# Fitting a Minibinder to a Charged Sheet Surface

A surface that mixes hydrocarbon with charge poses a double problem: a binder must cover the nonpolar side chains while leaving the charged ones either hydrated or paired. The site on this Roadblock/LAMTOR2 domain-containing protein from Thermococcus was such a surface, with valine, isoleucine and proline lying among lysines, arginines and acidic residues, mostly on β-strands.

Target sequence: MEPVIYPLTPEKVLSILDVIEDYGVISVDVDNAASILDDMLYSNAEKLQYARRILDNGNVDKAVLVVRDRGGVIVIKMENVVEIRVAIKDYSMLIEDFALNQG

Starting minibinder, 81 residues: QSLRERLDERIKEALLAQMKALLREAAEIARNDPEFRRIVEIAEDRYLLYRAFSDIPVKEVERHLRLVRELLERIRARARQ

Computed backbone of the complex, before any changes:
Amino acid sequence: MEPVIYPLTPEKVLSILDVIEDYGVISVDVDNAASILDDMLYSNAEKLQYARRILDNGNVDKAVLVVRDRGGVIVIKMENVVEIRVAIKDYSMLIEDFALNQG
Amino acid sequence: QSLRERLDERIKEALLAQMKALLREAAEIARNDPEFRRIVEIAEDRYLLYRAFSDIPVKEVERHLRLVRELLERIRARARQ
Repeated sequence: MEPVIYPLTPEKVLSILDVIEDYGVISVDVDNAASILDDMLYSNAEKLQYARRILDNGNVDKAVLVVRDRGGVIVIKMENVVEIRVAIKDYSMLIEDFALNQG
Repeated sequence: QSLRERLDERIKEALLAQMKALLREAAEIARNDPEFRRIVEIAEDRYLLYRAFSDIPVKEVERHLRLVRELLERIRARARQ
């Protein structure tokens, strides 16, 4: 099944992250794919706080919400090489609340 | 409209097509391997982000293609055990 992609502006992704915990955060990952295997000791709340510090000290380059059968993942590419990934449960509610289908 | 910009777009198109094919194979081989399946999904999401935007630098797409090739080799090696 093809994933559905919703491009997000930097302003919109920051607005979403301000309230992201309302949408059921499943996982938060910061870094590239190879380092994700090593980061199993911290809670989602702690990882989200760390991600917010990165967002406060850097600039979002690109962001998308990727929707698959069982969940949505917000992928944030920062202008440096850092990537932030936030997997959420209630992606349908988020799509409606932020009007992502309206283009 | 510079010739370099048009060549970069064609290069990215080819890189993304190859990346898609490798990720499809990686996902198939690793579909019963939860650890690698998670890693493949992360790599797929990055591919989708690169596909969603036309102004990703060629160097970044090339770097990710190399990572995807390395990932596929590791997945194949485990499947051969």

The binder met the site mainly through its second helix and the following loop. Each step altered the working design, meaning the best variant up to that point, and was judged against it. All structures and binding outcomes described here came from computation, not measurement.

## Helix 2 along the sheet

The first step, R46→N, replaced a helix 2 arginine that formed a salt bridge with target E83. The change was predicted to destabilize the complex severely, and no reliable binding arrangement emerged. Asparagine, short and neutral, probably could not stand in for the ion pair.

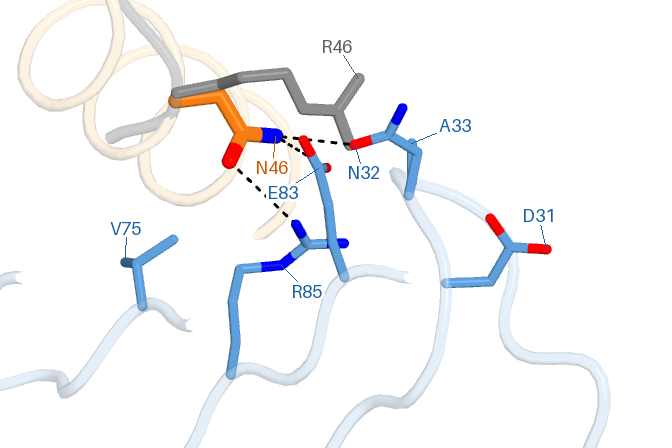
R46→N near target E83 and R85, with the old side chain gray, the new one orange and target residues blue. Throughout, dashed lines are the polar contacts of just the one model drawn; some don't hold up in repeat predictions, and the text doesn't count them.

Next came L48→Y, at a helix 2 leucine that rested against target P3 and I5. The modelled interaction got stronger, and Y48 entered the working design. Tyrosine kept those contacts and added a hydrogen bond to target E2, although binder Y50 lost contact with target K77. A ring with a polar tip plausibly suited a nonpolar patch bordered by an acid.

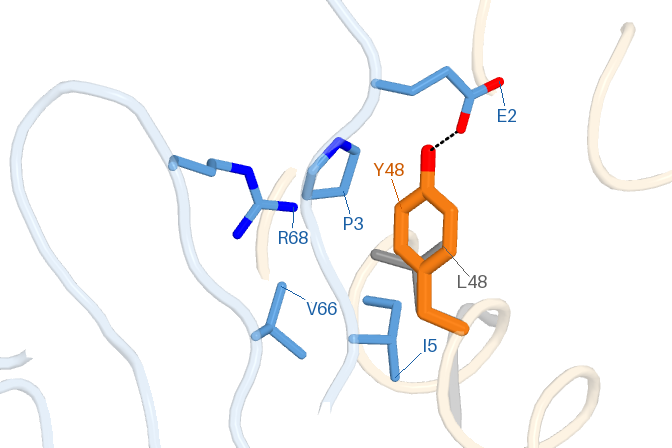
L48→Y beside target E2, P3 and I5.

D45→N and Y48→D were then made together. Binder D45 had paired with target R68 and R85 and touched V75, while Y48 had engaged target E2, P3 and I5. This variant was predicted to bind far more weakly and could not be placed with confidence. Lost ion pairs, lost ring packing or both may have been responsible.

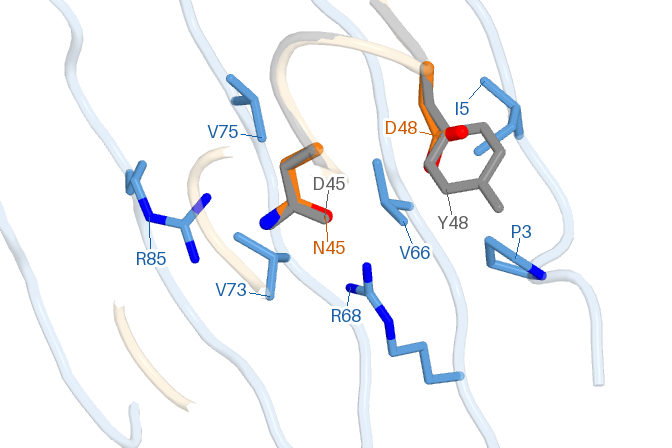
D45→N and Y48→D overlaid on the earlier pose, with target P3, I5, R68 and R85.

## The loop and the patch around target V64

F53→M altered the binder loop, where phenylalanine lay against target P7, K62, A63 and V64. The change was predicted to be very damaging, leaving no dependable model of the complex. Methionine is also nonpolar, so the ring's flat, rigid shape probably mattered.

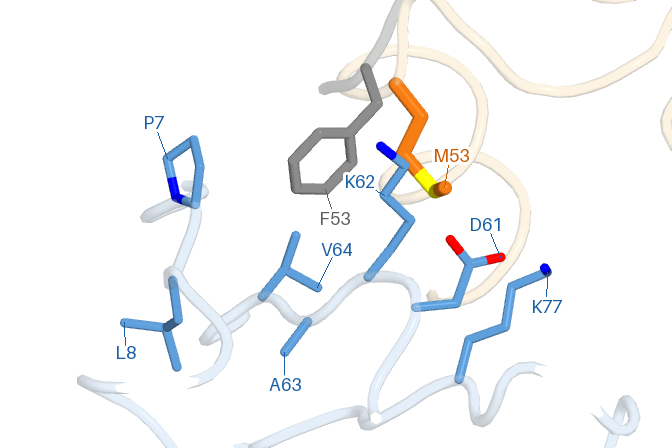
F53→M overlaid on the earlier pose, with target P7, K62, A63 and V64.

F53→E put an acid in place of the same ring, next to target K62. The modelled interaction became much weaker, and the binder's position was uncertain. Any attraction to the lysine apparently failed to repay the cost of putting a charge against proline and valine.

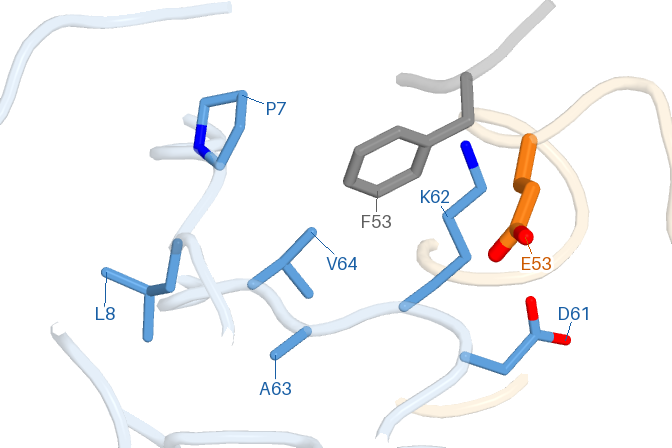
F53→E among target P7, D61, K62 and V64.

The following step combined I42→Q, at a helix 2 residue touching target R85, with F53→G, which removed the ring from the target's V64 patch. Together they were predicted to destabilize the complex greatly, and no clear binding mode remained. Glycine offers no side chain for packing and can loosen a loop, but its effect could not be separated from that of Q42.

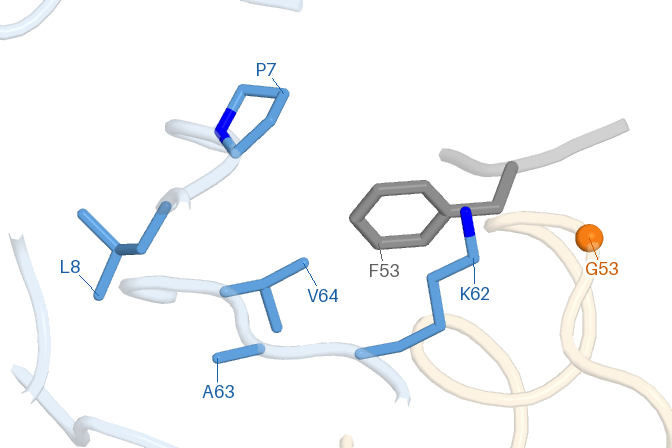
F53→G opposite target P7, K62, A63 and V64.

L49→E replaced a helix 2 leucine nestled among target K62, V64, V75 and K77. Predicted binding was far weaker, with no trustworthy placement of the binder. Despite the nearby lysines, the valines probably made this a poor place for a carboxylate to shed its water.

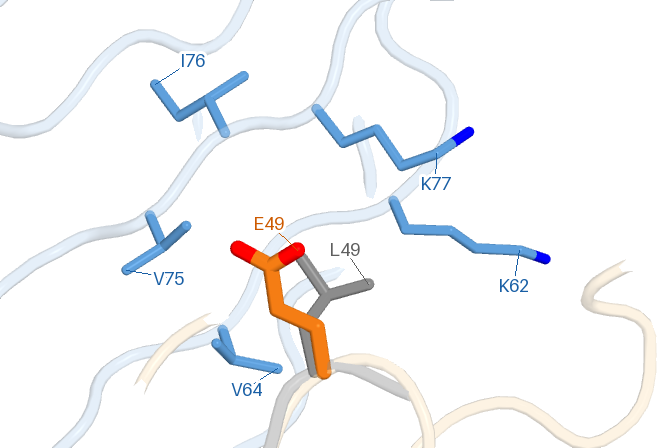
L49→E overlaid on the earlier pose, with target K62, V64, V75 and K77.

In the binder loop, I56→D exchanged an isoleucine that leaned on target K62 for an acid. The modelled interaction weakened sharply. Aspartate kept that contact and formed a salt bridge with K62, and binder L49 gained contact with target A63, but the new charge also sat close to target D61. Repulsion between the acids may have outweighed the ion pair.

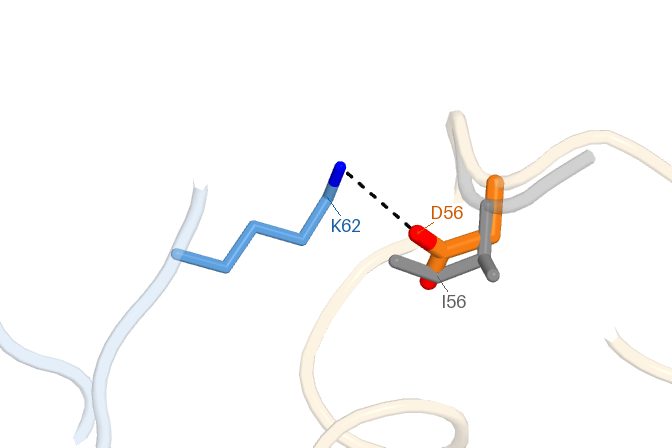
I56→D next to target K62.

L49→F enlarged the binder leucine that lay among target K62, V64, V75 and K77. This variant was predicted to bind more weakly, though the loss was smaller than with glutamate. The ring retained those neighbours and also reached target A63. The contacts alone did not explain the result; perhaps the bulkier group fitted less comfortably.

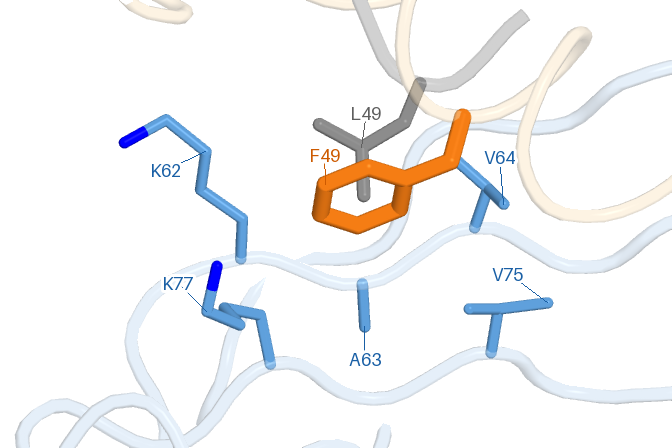
L49→F against target K62, A63, V64, V75 and K77.

K20→E reversed a helix 1 charge that had paired with target E2, while F53→V shortened the loop residue covering target P7 and V64. The combination was predicted to be highly damaging and gave no convincing bound structure. Repulsion from E2 and valine's limited reach were both plausible causes, but neither change was tested alone.

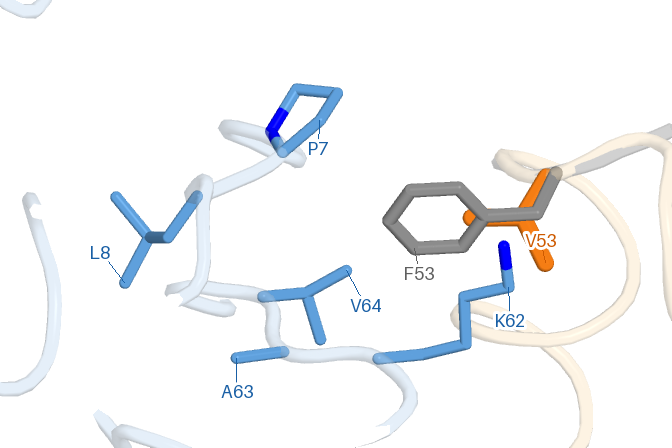
F53→V overlaid on the earlier pose, with target P7, K62, A63 and V64.

With L49→Q, a neutral amide took the place of the leucine touching target V64, V75 and the flanking lysines. The modelled interaction got much weaker, and the binding geometry was left unresolved. Taken with glutamate and phenylalanine, this suggested that the position needed both nonpolar character and roughly leucine's shape.

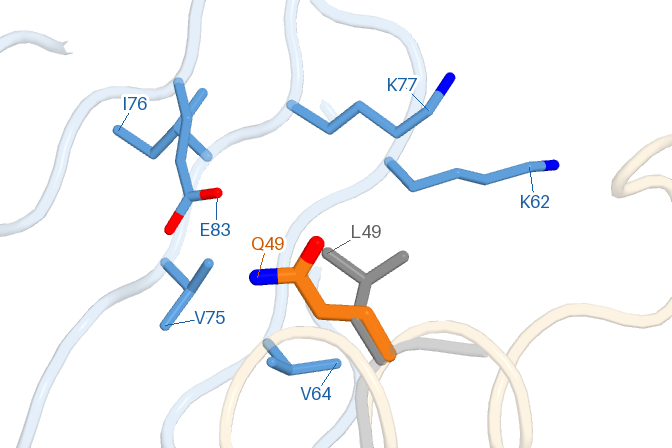
L49→Q overlaid on the earlier pose, with target K62, V64, V75 and K77.

## The interface rim and the loop

M19→I and K20→R both fell in helix 1, where M19 had no persistent target contact and K20 paired with target E2. The variant was predicted to bind more tightly, and both changes were carried forward. R20 only grazed E2 and I19 had no regular partner, while binder I42 gained contact with target I36. A subtle adjustment of the helices was possible, but neither change could be credited individually.

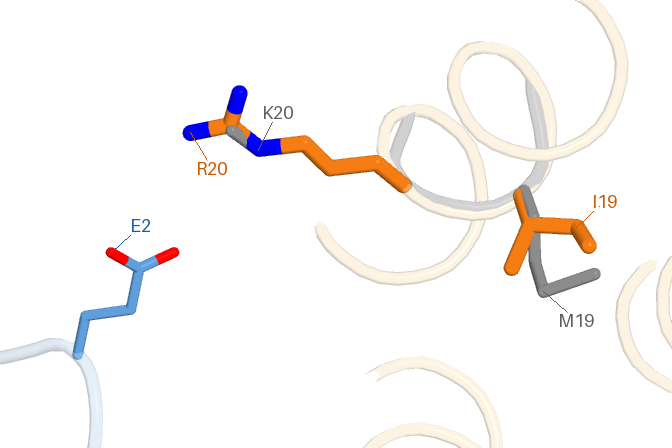
M19→I and K20→R with target E2, the old binder overlaid on the new pose.

The next step joined I39→R in helix 2 with F53→H in the loop. I39 had touched target I36, L37 and M40, and F53 had covered target K62, A63 and V64. The pair was predicted to destabilize the complex. Histidine touched K62 and hydrogen-bonded to the A63 backbone but left V64, and R39 found no lasting partner. As the binder shifted, its L49 traded target V75 for A63, its I42 left target I36, and its D45 stopped packing against target R85. Either change could have caused the decline.

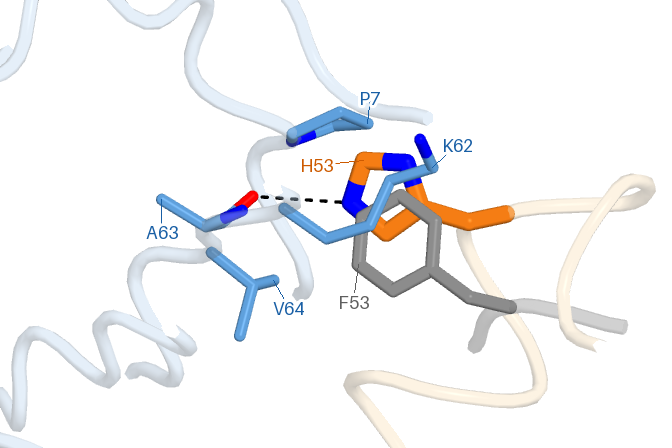
F53→H beside target P7, K62, A63 and V64.

I39→R was then made alone, again replacing the isoleucine against target I36, L37 and M40. It was predicted to be advantageous and joined the working design. The binder shifted, R39 made no consistent target contact, and packing was again lost between binder I42 and target I36 and between binder D45 and target R85. These contacts did not account for the gain. The comparison did implicate H53 in the previous loss, probably because its smaller, more polar ring covered the patch poorly.

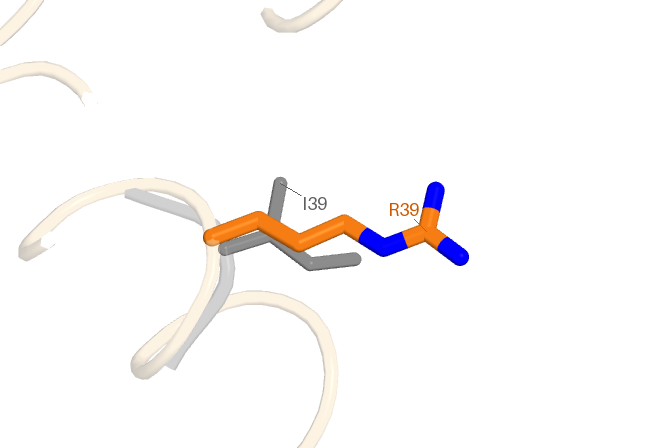
I39→R, with the old binder overlaid on the new pose and no target residue near enough to draw.

D55→Y replaced a loop aspartate that formed a salt bridge with target K62. The complex was predicted to be strongly destabilized, and no well-defined arrangement was found. Losing the charge was a likely cause, although the ring might also have disturbed the loop.

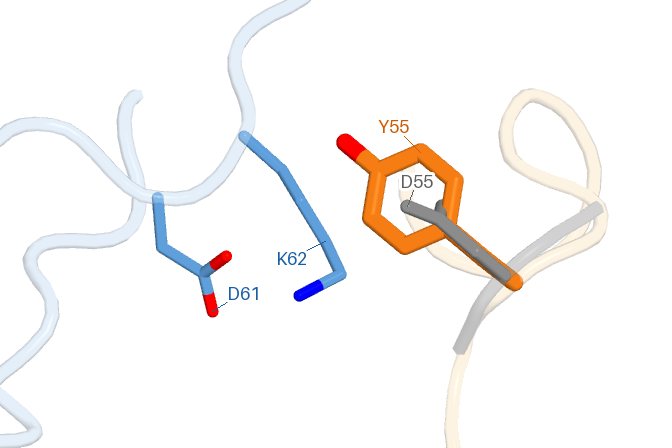
D55→Y near target D61 and K62.

I42→Y introduced a ring where helix 2 rested on target R85. The change was predicted to be tolerated, with no clear gain, so I42 stayed. Tyrosine kept the R85 contact and both touched and hydrogen-bonded to target D29, but binder R38 lost its salt bridge to D29. One interaction may simply have offset the other.

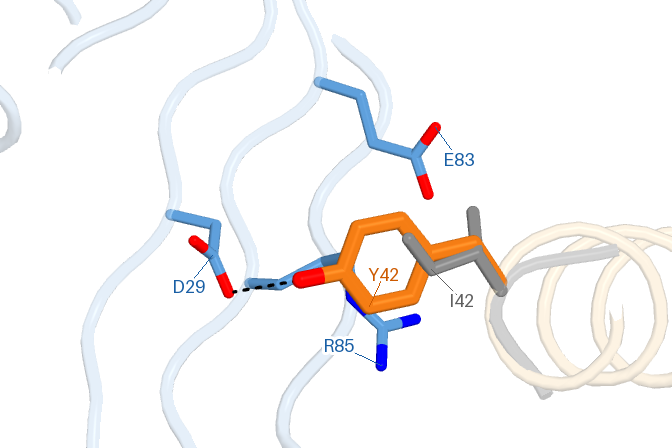
I42→Y among target D29, E83 and R85.

## The interface as a whole

The best design carried M19→I, K20→R, I39→R and L48→Y, and was predicted to bind far more tightly than the start. In its confidently modelled complex, binder R20 and R51 formed salt bridges with target E2, although the R20 contact had been marginal earlier.

Final sequence: QSLRERLDERIKEALLAQIRALLREAAEIARNDPEFRRRVEIAEDRYYLYRAFSDIPVKEVERHLRLVRELLERIRARARQ

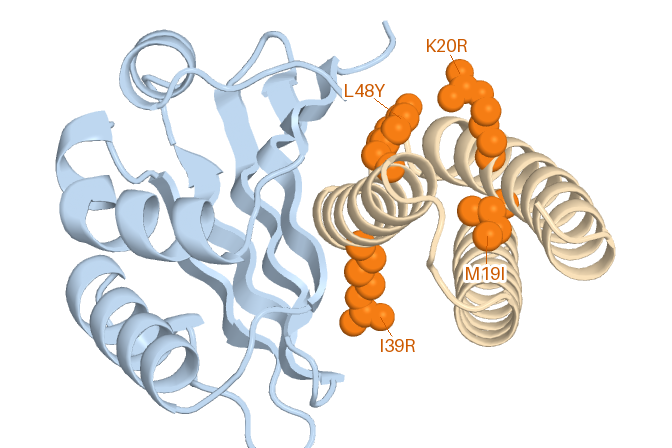
The final complex, with the target pale blue, the binder pale orange and side chains that differ from the start as orange spheres.

The predictions favored a binder with a closely fitted nonpolar centre: leucine at 49 against target V64 and V75, and phenylalanine at 53 against target P7 and V64. Tyrosine was preferred to leucine at 48, beside target E2, P3 and I5. Around this centre they favored complementary charges, with binder R46 facing target E83, binder D55 facing target K62 and, less certainly, binder D45 between target R68 and R85. Binder position 42 accepted isoleucine or tyrosine, while R39 and the I19/R20 pair helped for unclear reasons. The predictions argued against polar or bulkier residues at 49, any tested substitute for F53, removal of these ion pairs, and an acid at 56 beside target D61.